# Fitting an antibody to acidic and nonpolar surfaces on a DUF4224 protein

This site on a DUF4224 domain-containing protein from Pseudomonas posed a mixed chemical problem. Its largely helical surface placed acidic side chains beside leucines and isoleucines, with serines and asparagines nearby. A binder had to cover the nonpolar groups while giving partners to the polar ones it took away from water.

Target sequence: MSSIEFLEHQEVCDLTGARTKAGQVAVLRQNGIRHTIKRNGWPCVTTMALIASNSQQPKEKATWQSNKVG

Starting antibody Fv: VH: QVQLVESGGGLVKPGGSLRLSCAASGFSLSDYSMTWIRQAPGQGLEWVSYIDKYGSTIYYADSVKGRFTISRDNAKNSLFLQMNSLRVEDTAVYYCARTVKGIIATVWGQGTTVTVSS VL: DIQMTQSPSSLSASVGDRVTITCRASQSIDGYLNWYQQKPGKAPKLLIYAARLLYSGVPSRFSGSGSGTDFTLTISSLQPEDFATYYCQQSYDETSYTFGQGTRLEIK

Folding the sequences together gives this model.
Amino acid sequence: MSSIEFLEHQEVCDLTGARTKAGQVAVLRQNGIRHTIKRNGWPCVTTMALIASNSQQPKEKATWQSNKVG
Amino acid sequence: QVQLVESGGGLVKPGGSLRLSCAASGFSLSDYSMTWIRQAPGQGLEWVSYIDKYGSTIYYADSVKGRFTISRDNAKNSLFLQMNSLRVEDTAVYYCARTVKGIIATVWGQGTTVTVSS
Amino acid sequence: DIQMTQSPSSLSASVGDRVTITCRASQSIDGYLNWYQQKPGKAPKLLIYAARLLYSGVPSRFSGSGSGTDFTLTISSLQPEDFATYYCQQSYDETSYTFGQGTRLEIK
């Protein structure tokens, strides 16, 4: 699996059960799903982000072994 | 109310053909990839076929390749499965399902029964 | 094809019990695993997607874990409506979305 696909808006609504910007972001955050915010304010989610581990790992700039989830 | 309803099942002899339909309501089929999944009597679930929302990427299980054809008509909000050269082992309840990129089947129809028997 | 093996094939449990069902893939599927519930005469329903994520509207007593080849569905406190057959499904190989053989959960 090397390709990354973006979820369509309706697919995010389907998976989160939310139809508002704040509602979707809340569900994504609660479940540790990595996302970005589009210019229109809606979250952007990839198929890879669904599969990936929790993105709550702390950012520590002082170590070479800081975990960047990829 | 989001719903998928399959139809077109029936009793057919080996070597025969059937065309299954799946009608979507409460959402636009054109926004989703779709799949067919079947379940033989008393057995588990078996994936059959996938079609992306544009109809440009299509996959089949090896057991049905060359015999089954998946298609969609987004204007009619409908998905289809043309089944040719039917075999006894094709006997099953056939479900259509709405998917997220083929990866996750989020909404299922109630199924239509196909019986292939001499 | 990637084979999916569920364990156990069936089990009996009482309301209130904690239940664990496992699923093993014949090769790594990363986190591309879904869990479905099916009651007799009904279509399957999605419970868990991407190994761990709870589908909207599914009760929080359901949880999923695992990555790679070994996966677990847990029901923390069984309810009467949870007696059903449970299926895992890999979605790693887009040309072959194989299901496990199912686990029947019966009332004791």
């Amino acid at each position: 699996m090397s390709s990354i696909e973006f979820l369509e808006h309706q697919e995010v609504c389907d998976l989160t059960g939310a139809r508002t910007k704040a509602g979707q972001v809340a569900v994504l955050r609660q479940n540790g799903i990595r996302h970005t915010i589009k210019r229109n304010g809606w979250p952007c989610v990839t198929t890879m982000a669904l599969i990936a581990s929790n993105s709550q790992q702390p950012k520590e700039k002082a170590t070479w072994q800081s975990n960047k989830v990829g | 109310q989001v719903q998928l309803v399959e139809s077109g099942g029936g009793l057919v002899k080996p070597g025969g053909s059937l065309r299954l339909s799946c009608a979507a309501s409460g959402f636009s089929l054109s926004d989703y990839s779709m799949t067919w999944i079947r379940q033989a009597p008393g057995q588990g679930l078996e994936w059959v076929s996938y079609i992306d929302k544009y109809g440009s990427t299509i996959y089949y299980a090896d057991s049905v390749k060359g015999r089954f054809t998946i298609s969609r008509d987004n204007a009619k909000n409908s998905l289809f499965l043309q089944m040719n050269s039917l075999r006894v082992e094709d006997t099953a309840v056939y479900y259509c399902a709405r998917t997220v990129k083929g990866i996750i089947a989020t909404v299922w129809g109630q199924g239509t029964t196909v019986t292939v028997s001499s | 094809d990637i084979q999916m093996t569920q364990s156990p094939s069936s089990l009996s449990a009482s309301v209130g019990d904690r239940v664990t069902i496992t699923c093993r893939a014949s090769q790594s599927i990363d986190g591309y695993l879904n869990w479905y519930q099916q009651k007799p005469g009904k279509a399957p329903k999605l419970l868990i997607y991407a190994a761990r994520l709870l589908y909207s509207g599914v009760p929080s007593r359901f949880s999923g874990s695992g990555s790679g080849t070994d996966f677990t569905l847990t029901i923390s406190s069984l309810q009467p409506e949870d007696f059903a057959t449970y299926y895992c499904q890999q979605s790693y190989d887009e040309t072959s979305y194989t299901f496990g053989q199912g686990t029947r959960l019966e009332i004791k």

All structures and binding outcomes here were computed, and none was checked by experiment. Numbering runs sequentially along each chain. Antibody residues are labelled heavy or light, and all others belong to the target.

Initially, heavy CDR-H3 met the target's acids and L15, while light CDR-L2 reached toward N31, I33 and L50. Each variant was built on the best design so far and compared with it, and only improvements were carried forward.

## Light S56E and Y92F

Light S56E with light Y92F left predicted affinity about unchanged. In CDR-L2, the serine had hydrogen-bonded to the target's D14 backbone, whereas glutamate rested against G17. In CDR-L3, phenylalanine only grazed M1, which tyrosine had packed against. Heavy D31 gained contact with Q10, so small gains and losses may have balanced.

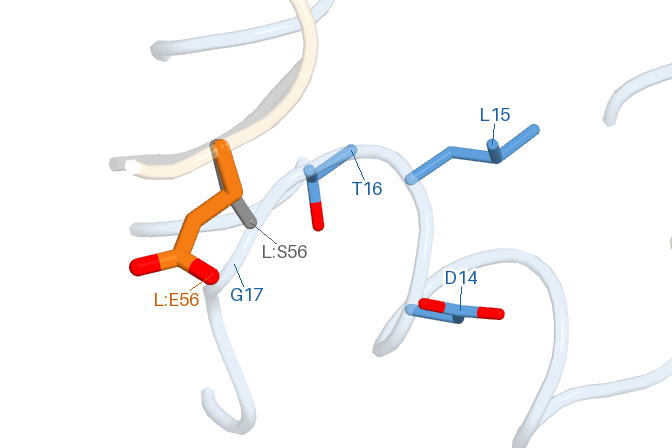
Light S56E near target D14, L15 and G17, with the old side chain gray, the new one orange and target residues blue. The close-ups each come from a single predicted structure, whose polar contacts are dashed; the description keeps to bonds found in a majority of the models.

## Heavy G102E

Predicted affinity decreased sharply with heavy G102E. This CDR-H3 glycine had made no lasting contact, and glutamate put a negative charge near the target's E5. Neighbouring heavy K101 lost its salt bridge to E8 and its packing on T47. In this setting, uncompensated repulsion or the loss of glycine's flexibility may have disturbed the loop.

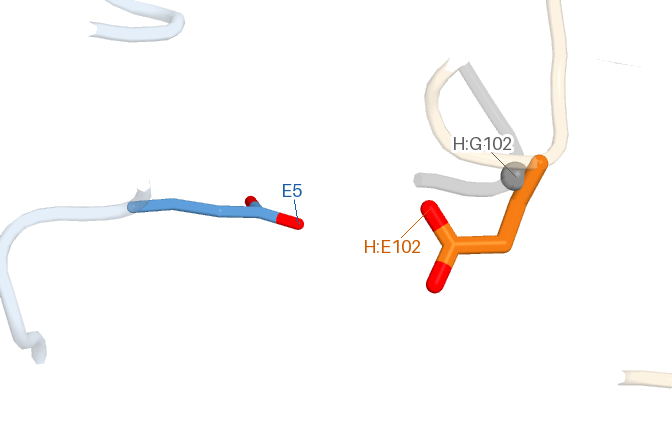
Heavy G102E beside target E5.

## Light R52S

The light R52S variant ranked worse. The CDR-L2 arginine had hydrogen-bonded to the target's N31 backbone, but serine merely brushed N54, and light S56 lost its bond to D14. Serine was probably too short to secure a polar partner here.

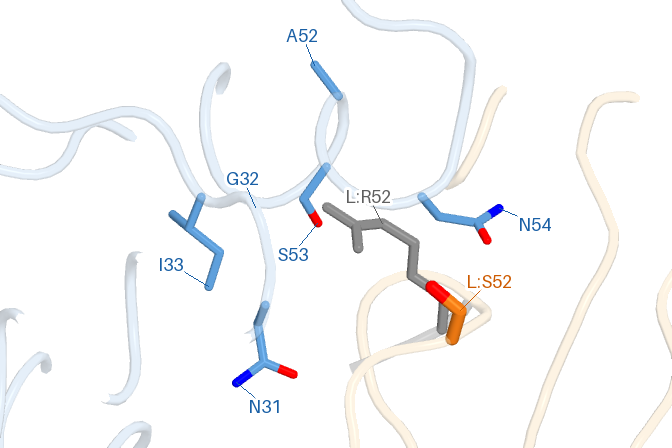
Light R52S near target N31, S53 and N54.

## Light R52Y

Light R52Y decreased predicted affinity. Tyrosine packed against the target's S53 and N54, but made no hydrogen bond to replace the one with N31. The light S56 bond also disappeared. Contact alone seemed insufficient on this polar patch.

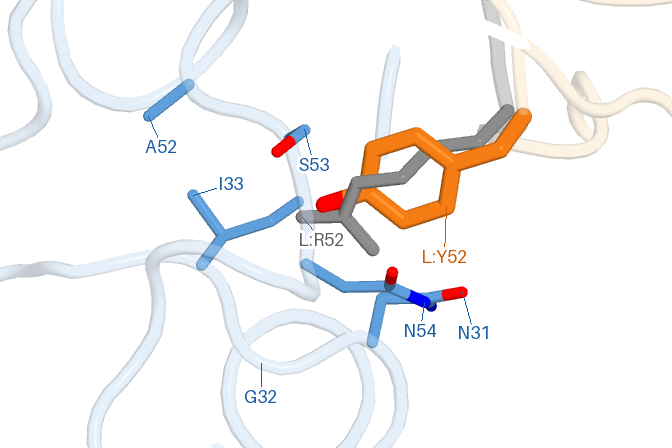
Light R52Y near target N31, S53 and N54.

## Heavy V100Y and light L53T

Together, heavy V100Y and light L53T ranked far worse. The CDR-H3 valine had nestled against target L7, E11 and L15, and the CDR-L2 leucine against N31 and I33. The variant could not be placed reliably, leaving its contacts unknown. Crowding by tyrosine and lost nonpolar coverage with threonine were both plausible causes.

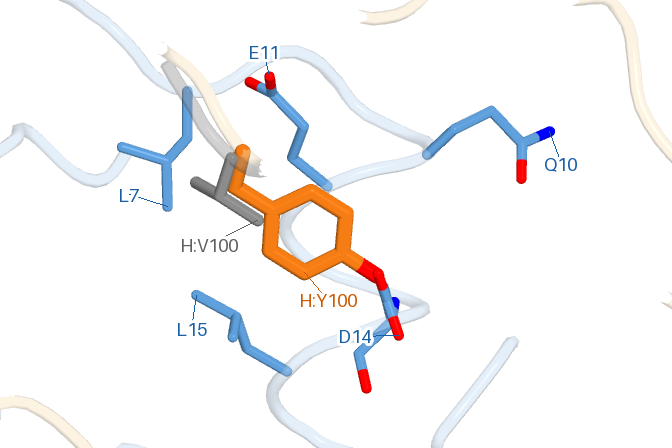
Heavy V100Y laid onto the earlier design's pose, near target L7, E11 and L15.

## Heavy D31H, heavy T106A and light Y32L

Combining heavy D31H, heavy T106A and light Y32L caused a large decrease in predicted affinity, and the binding arrangement became uncertain. Heavy D31 in CDR-H1 had only skimmed target Q10. Heavy T106 in CDR-H3 had hydrogen-bonded to D14, which an alanine side chain cannot do, and light Y32 in CDR-L1 had covered M1 and I51. The latter two mutations were the likelier suspects, though neither was isolated.

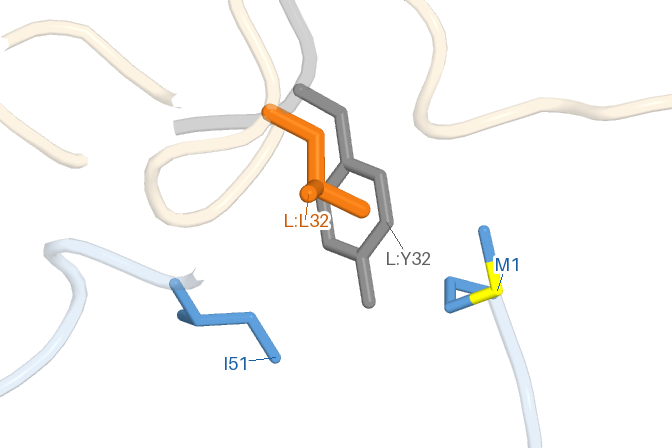
Light Y32L near target M1 and I51.

## Light A50E

With light A50E, the design ranked far worse and had no dependable modelled position. The small CDR-L2 alanine had fitted against the target's L50 and I51. Glutamate would have pushed both bulk and charge into that nonpolar contact, probably at the cost of shedding its surrounding water.

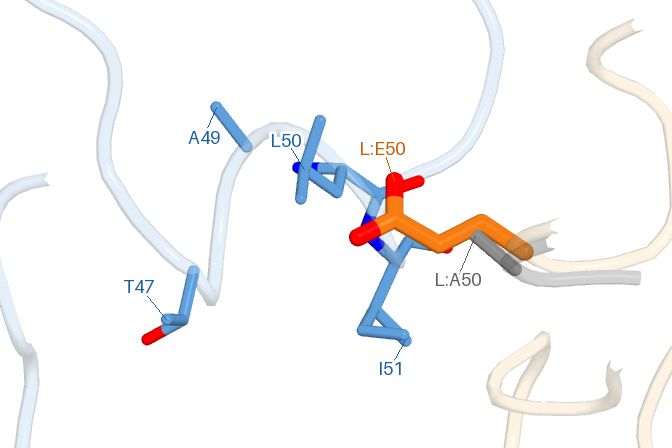
Light A50E laid onto the earlier design's pose, near target L50 and I51.

## Light R52H

Light R52H increased predicted affinity and joined the best design so far. Histidine gave up arginine's bond to N31, but packed on target S53 and N54 and hydrogen-bonded to both backbones and the S53 side chain. The backbone of framework residue light G66 also bonded to N54.

The light S56 bond was lost here too, so its loss alone did not explain the serine and tyrosine results. Histidine's compact ring apparently combined close packing with well-placed polar atoms.

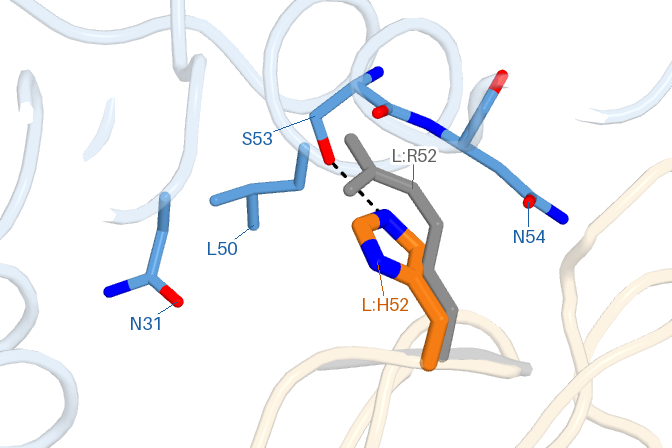
Light R52H near target N31, S53 and N54, with the old binder laid onto the new pose.

## Light A51V, H52N and Y92R

The variant carrying light A51V, H52N and Y92R ranked worse. Light V51, like the alanine, scarcely reached target N54. Light N52 bonded to N54 but no longer engaged S53, and light R92 lost tyrosine's contact with M1. Light A50 also left L50, and the light G66 bond vanished. Weakening at either CDR-L2 or CDR-L3 could have been responsible.

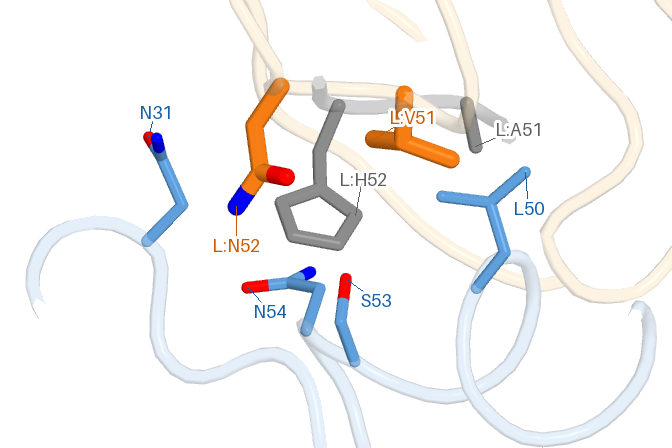
Light H52N and A51V near target L50, S53 and N54.

## Heavy Y32F and I103M

Predicted affinity increased with heavy Y32F and I103M, and both were kept. In CDR-H1, phenylalanine gave up tyrosine's hydrogen bond to the target's Q10 backbone, but extended its packing from Q10 and E11 to D14. In CDR-H3, methionine touched T47 as isoleucine had.

Elsewhere, heavy K53 packed against E8, and light E94 bonded to S3 while approaching the similarly charged E5. The fit may have improved overall, but neither mutation could be credited separately.

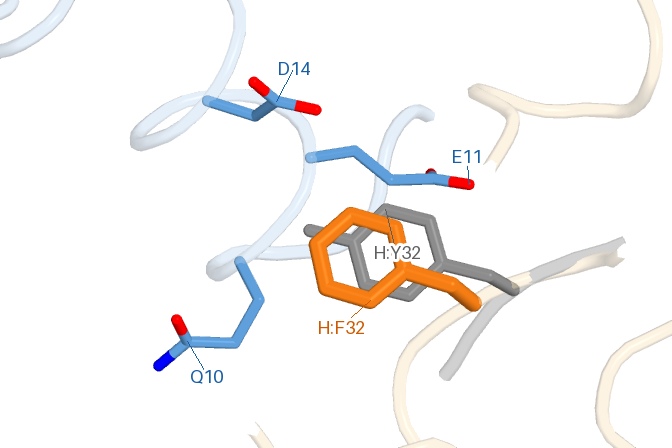
Heavy Y32F against target Q10, E11 and D14.

## Heavy Y54N, heavy I104V and light D93N

Heavy Y54N, heavy I104V and light D93N together decreased predicted affinity. Heavy position 54 in CDR-H2 and light position 93 in CDR-L3 made no persistent contact before or after. Shortening heavy I104 in CDR-H3 removed its packing on target L15, while heavy K101 lost its bond to F6 and heavy M103 left T47. The missing methyl group may have loosened the loop.

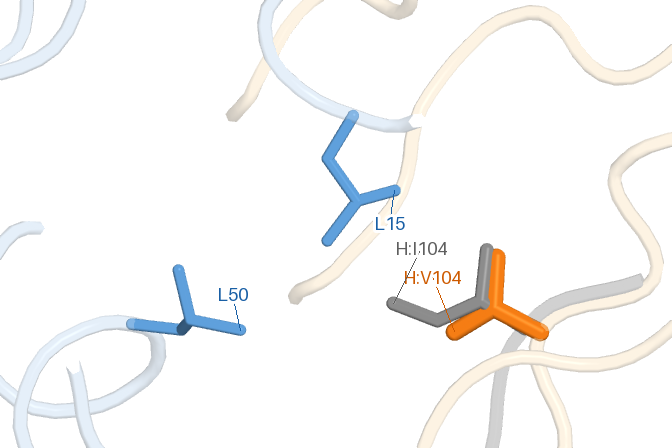
Heavy I104V near target L15 and L50.

## Heavy Y54N

On its own, heavy Y54N ranked about the same and was not kept. Neither side chain engaged the target, although heavy K53 lost its packing on E8. This pointed to heavy I104V or light D93N in the preceding decline, with the contacts implicating the former.

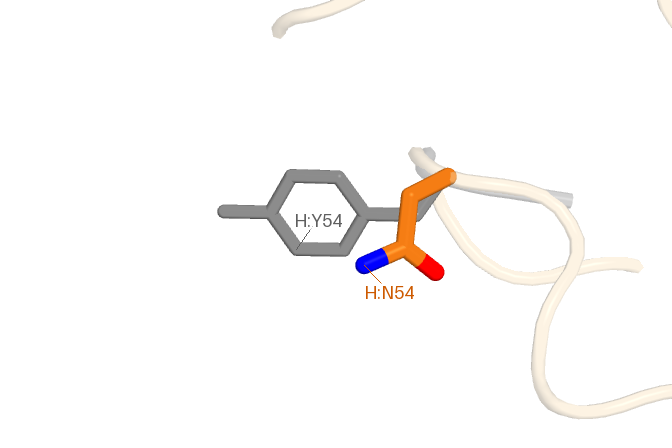
Heavy Y54N, with no target residue close enough to be drawn.

## Heavy V100I, heavy T106S and light H52R

The combination of heavy V100I, heavy T106S and light H52R ranked worse. Heavy I100 added target L7 and D14 to valine's contacts with E11 and L15. Heavy S106 kept the hydrogen bond to D14 but lost threonine's packing. Light R52 bonded to N31 and S53 but abandoned N54. That reversion was a plausible contributor, since arginine had already ranked below histidine.

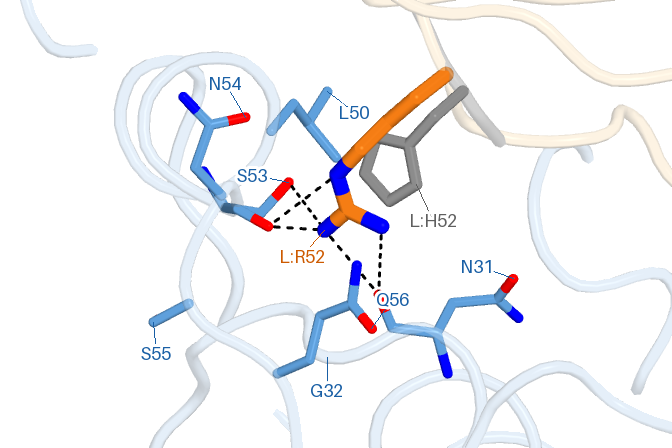
Light H52R near target N31, S53 and N54.

## Heavy G102E and light D93N

Pairing heavy G102E with light D93N decreased predicted affinity. Where glycine had offered no contact, glutamate now hydrogen-bonded to target S2, though it remained near E5. Light N93 only just reached M1, and heavy K53 lost its packing on E8. The new bond was apparently not enough to offset the pair's costs.

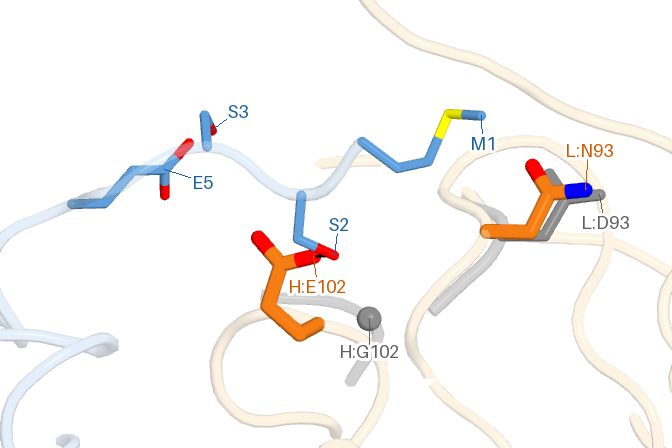
Heavy G102E and light D93N near target M1, S2 and E5, with the old binder laid onto the new pose.

## Heavy G102E, heavy M103L and light Y97W

Heavy G102E, heavy M103L and light Y97W ranked better together, becoming the best design so far. Heavy E102 both bonded to and packed on target S2, still close to E5. Heavy L103 retained the T47 contact, and light position 97 in CDR-L3 stayed off the target with either ring.

Light E94 traded its bond to S3 for bonds to the M1 and S2 backbones, and moved clear of E5. The accompanying mutations may have reshaped the loops to accommodate heavy E102, but no single mutation could claim the gain.

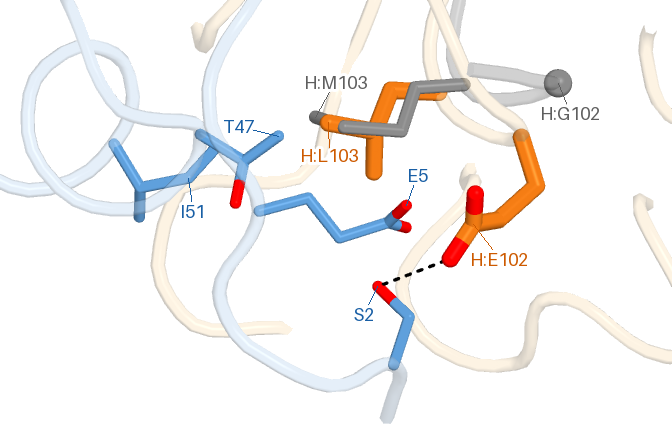
Heavy M103L and G102E near target S2, E5 and T47.

## Heavy D31R

Predicted affinity held roughly steady with heavy D31R, which was not retained. Arginine kept aspartate's contact with target Q10 and added a salt bridge to E8. That acid already had heavy K53 and K101 as partners, so another positive charge may have offered little.

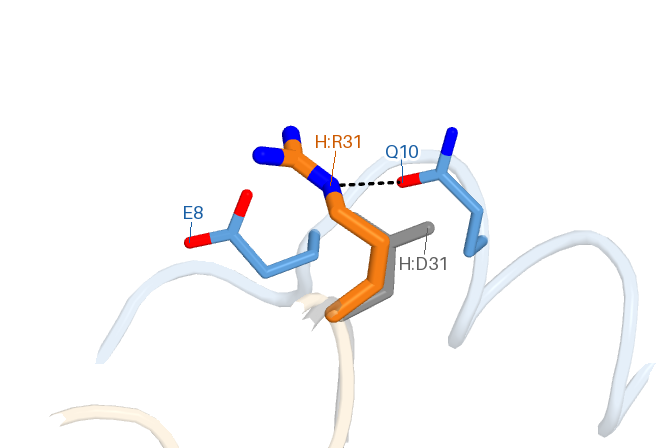
Heavy D31R near target E8 and Q10.

## Heavy R98T

Heavy R98T ranked far worse, and no trustworthy placement emerged. The arginine at the base of CDR-H3 had formed a salt bridge with target D14. Short, neutral threonine could supply neither its reach nor its charge, suggesting that this pairing anchored the interface.

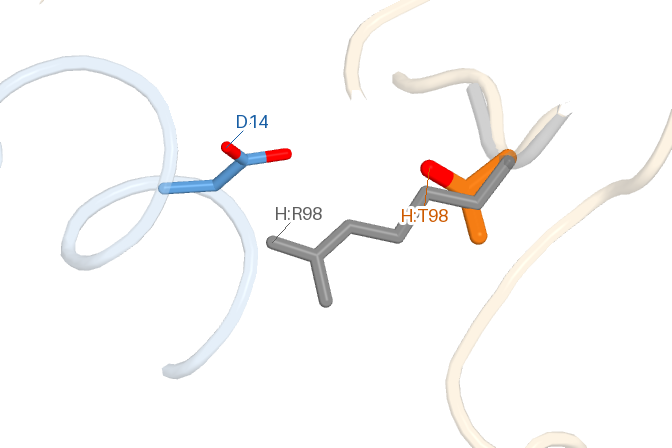
Heavy R98T laid onto the earlier design's pose, near target D14.

## Light Y49W

A steep decrease in predicted affinity followed light Y49W. This framework tyrosine had packed on target L15, and tryptophan reached both L15 and L50. However, light A50 lost L50 and light Y55 lost L15. The larger ring seemed to gain its contact by displacing its neighbours.

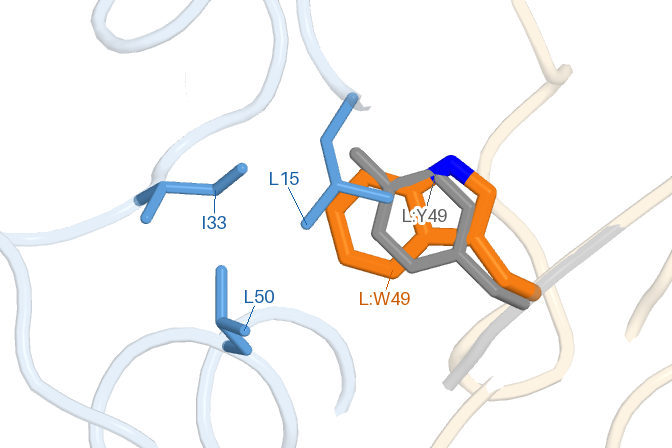
Light Y49W near target L15, I33 and L50.

## The final design

The best design overall carried heavy Y32F, G102E and I103L, with light R52H and Y97W. It ranked far better than the start and had a confidently predicted interface.

Final sequence: VH: QVQLVESGGGLVKPGGSLRLSCAASGFSLSDFSMTWIRQAPGQGLEWVSYIDKYGSTIYYADSVKGRFTISRDNAKNSLFLQMNSLRVEDTAVYYCARTVKELIATVWGQGTTVTVSS VL: DIQMTQSPSSLSASVGDRVTITCRASQSIDGYLNWYQQKPGKAPKLLIYAAHLLYSGVPSRFSGSGSGTDFTLTISSLQPEDFATYYCQQSYDETSWTFGQGTRLEIK

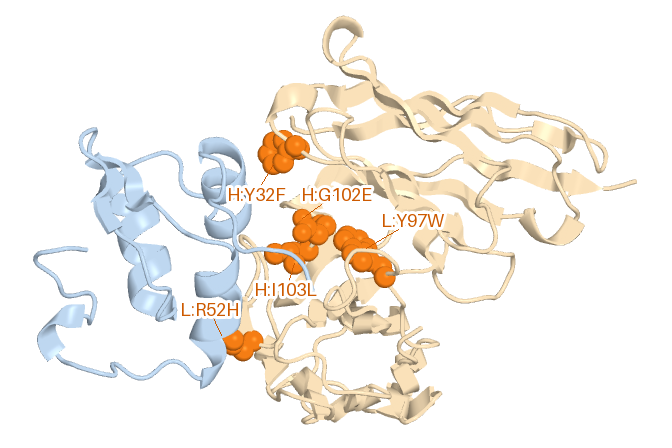
The final complex, with the target pale blue, the binder pale orange and side chains that differ from the start as orange spheres.

## What the predictions favored at this site

At the target's acids, the predictions favored long, positive side chains: heavy R98 for D14, with heavy K53 and K101 around E8 and E11. Heavy T106 and light Y55 supplied hydrogen bonds to D14, and heavy F32 packed alongside. Removing the heavy R98 charge was costly, while adding another charge near E8 brought no clear benefit.

Around target L15, L50 and I51, they favored closely fitted, uncharged side chains: heavy V100 and I104, and light Y32, Y49 and A50. Tryptophan at light 49 and glutamate at light 50 were choices to avoid. Shortening heavy I104 or greatly enlarging heavy V100 also looked risky, though both were tested only in combinations.

At target S53 and N54, the favored partner was light H52, which both packed and hydrogen-bonded. Near M1 and S2, the best design used light Y92, light E94 and heavy E102. That glutamate at heavy 102 was favored only alongside heavy L103 and light W97, so the predictions supported keeping those residues together.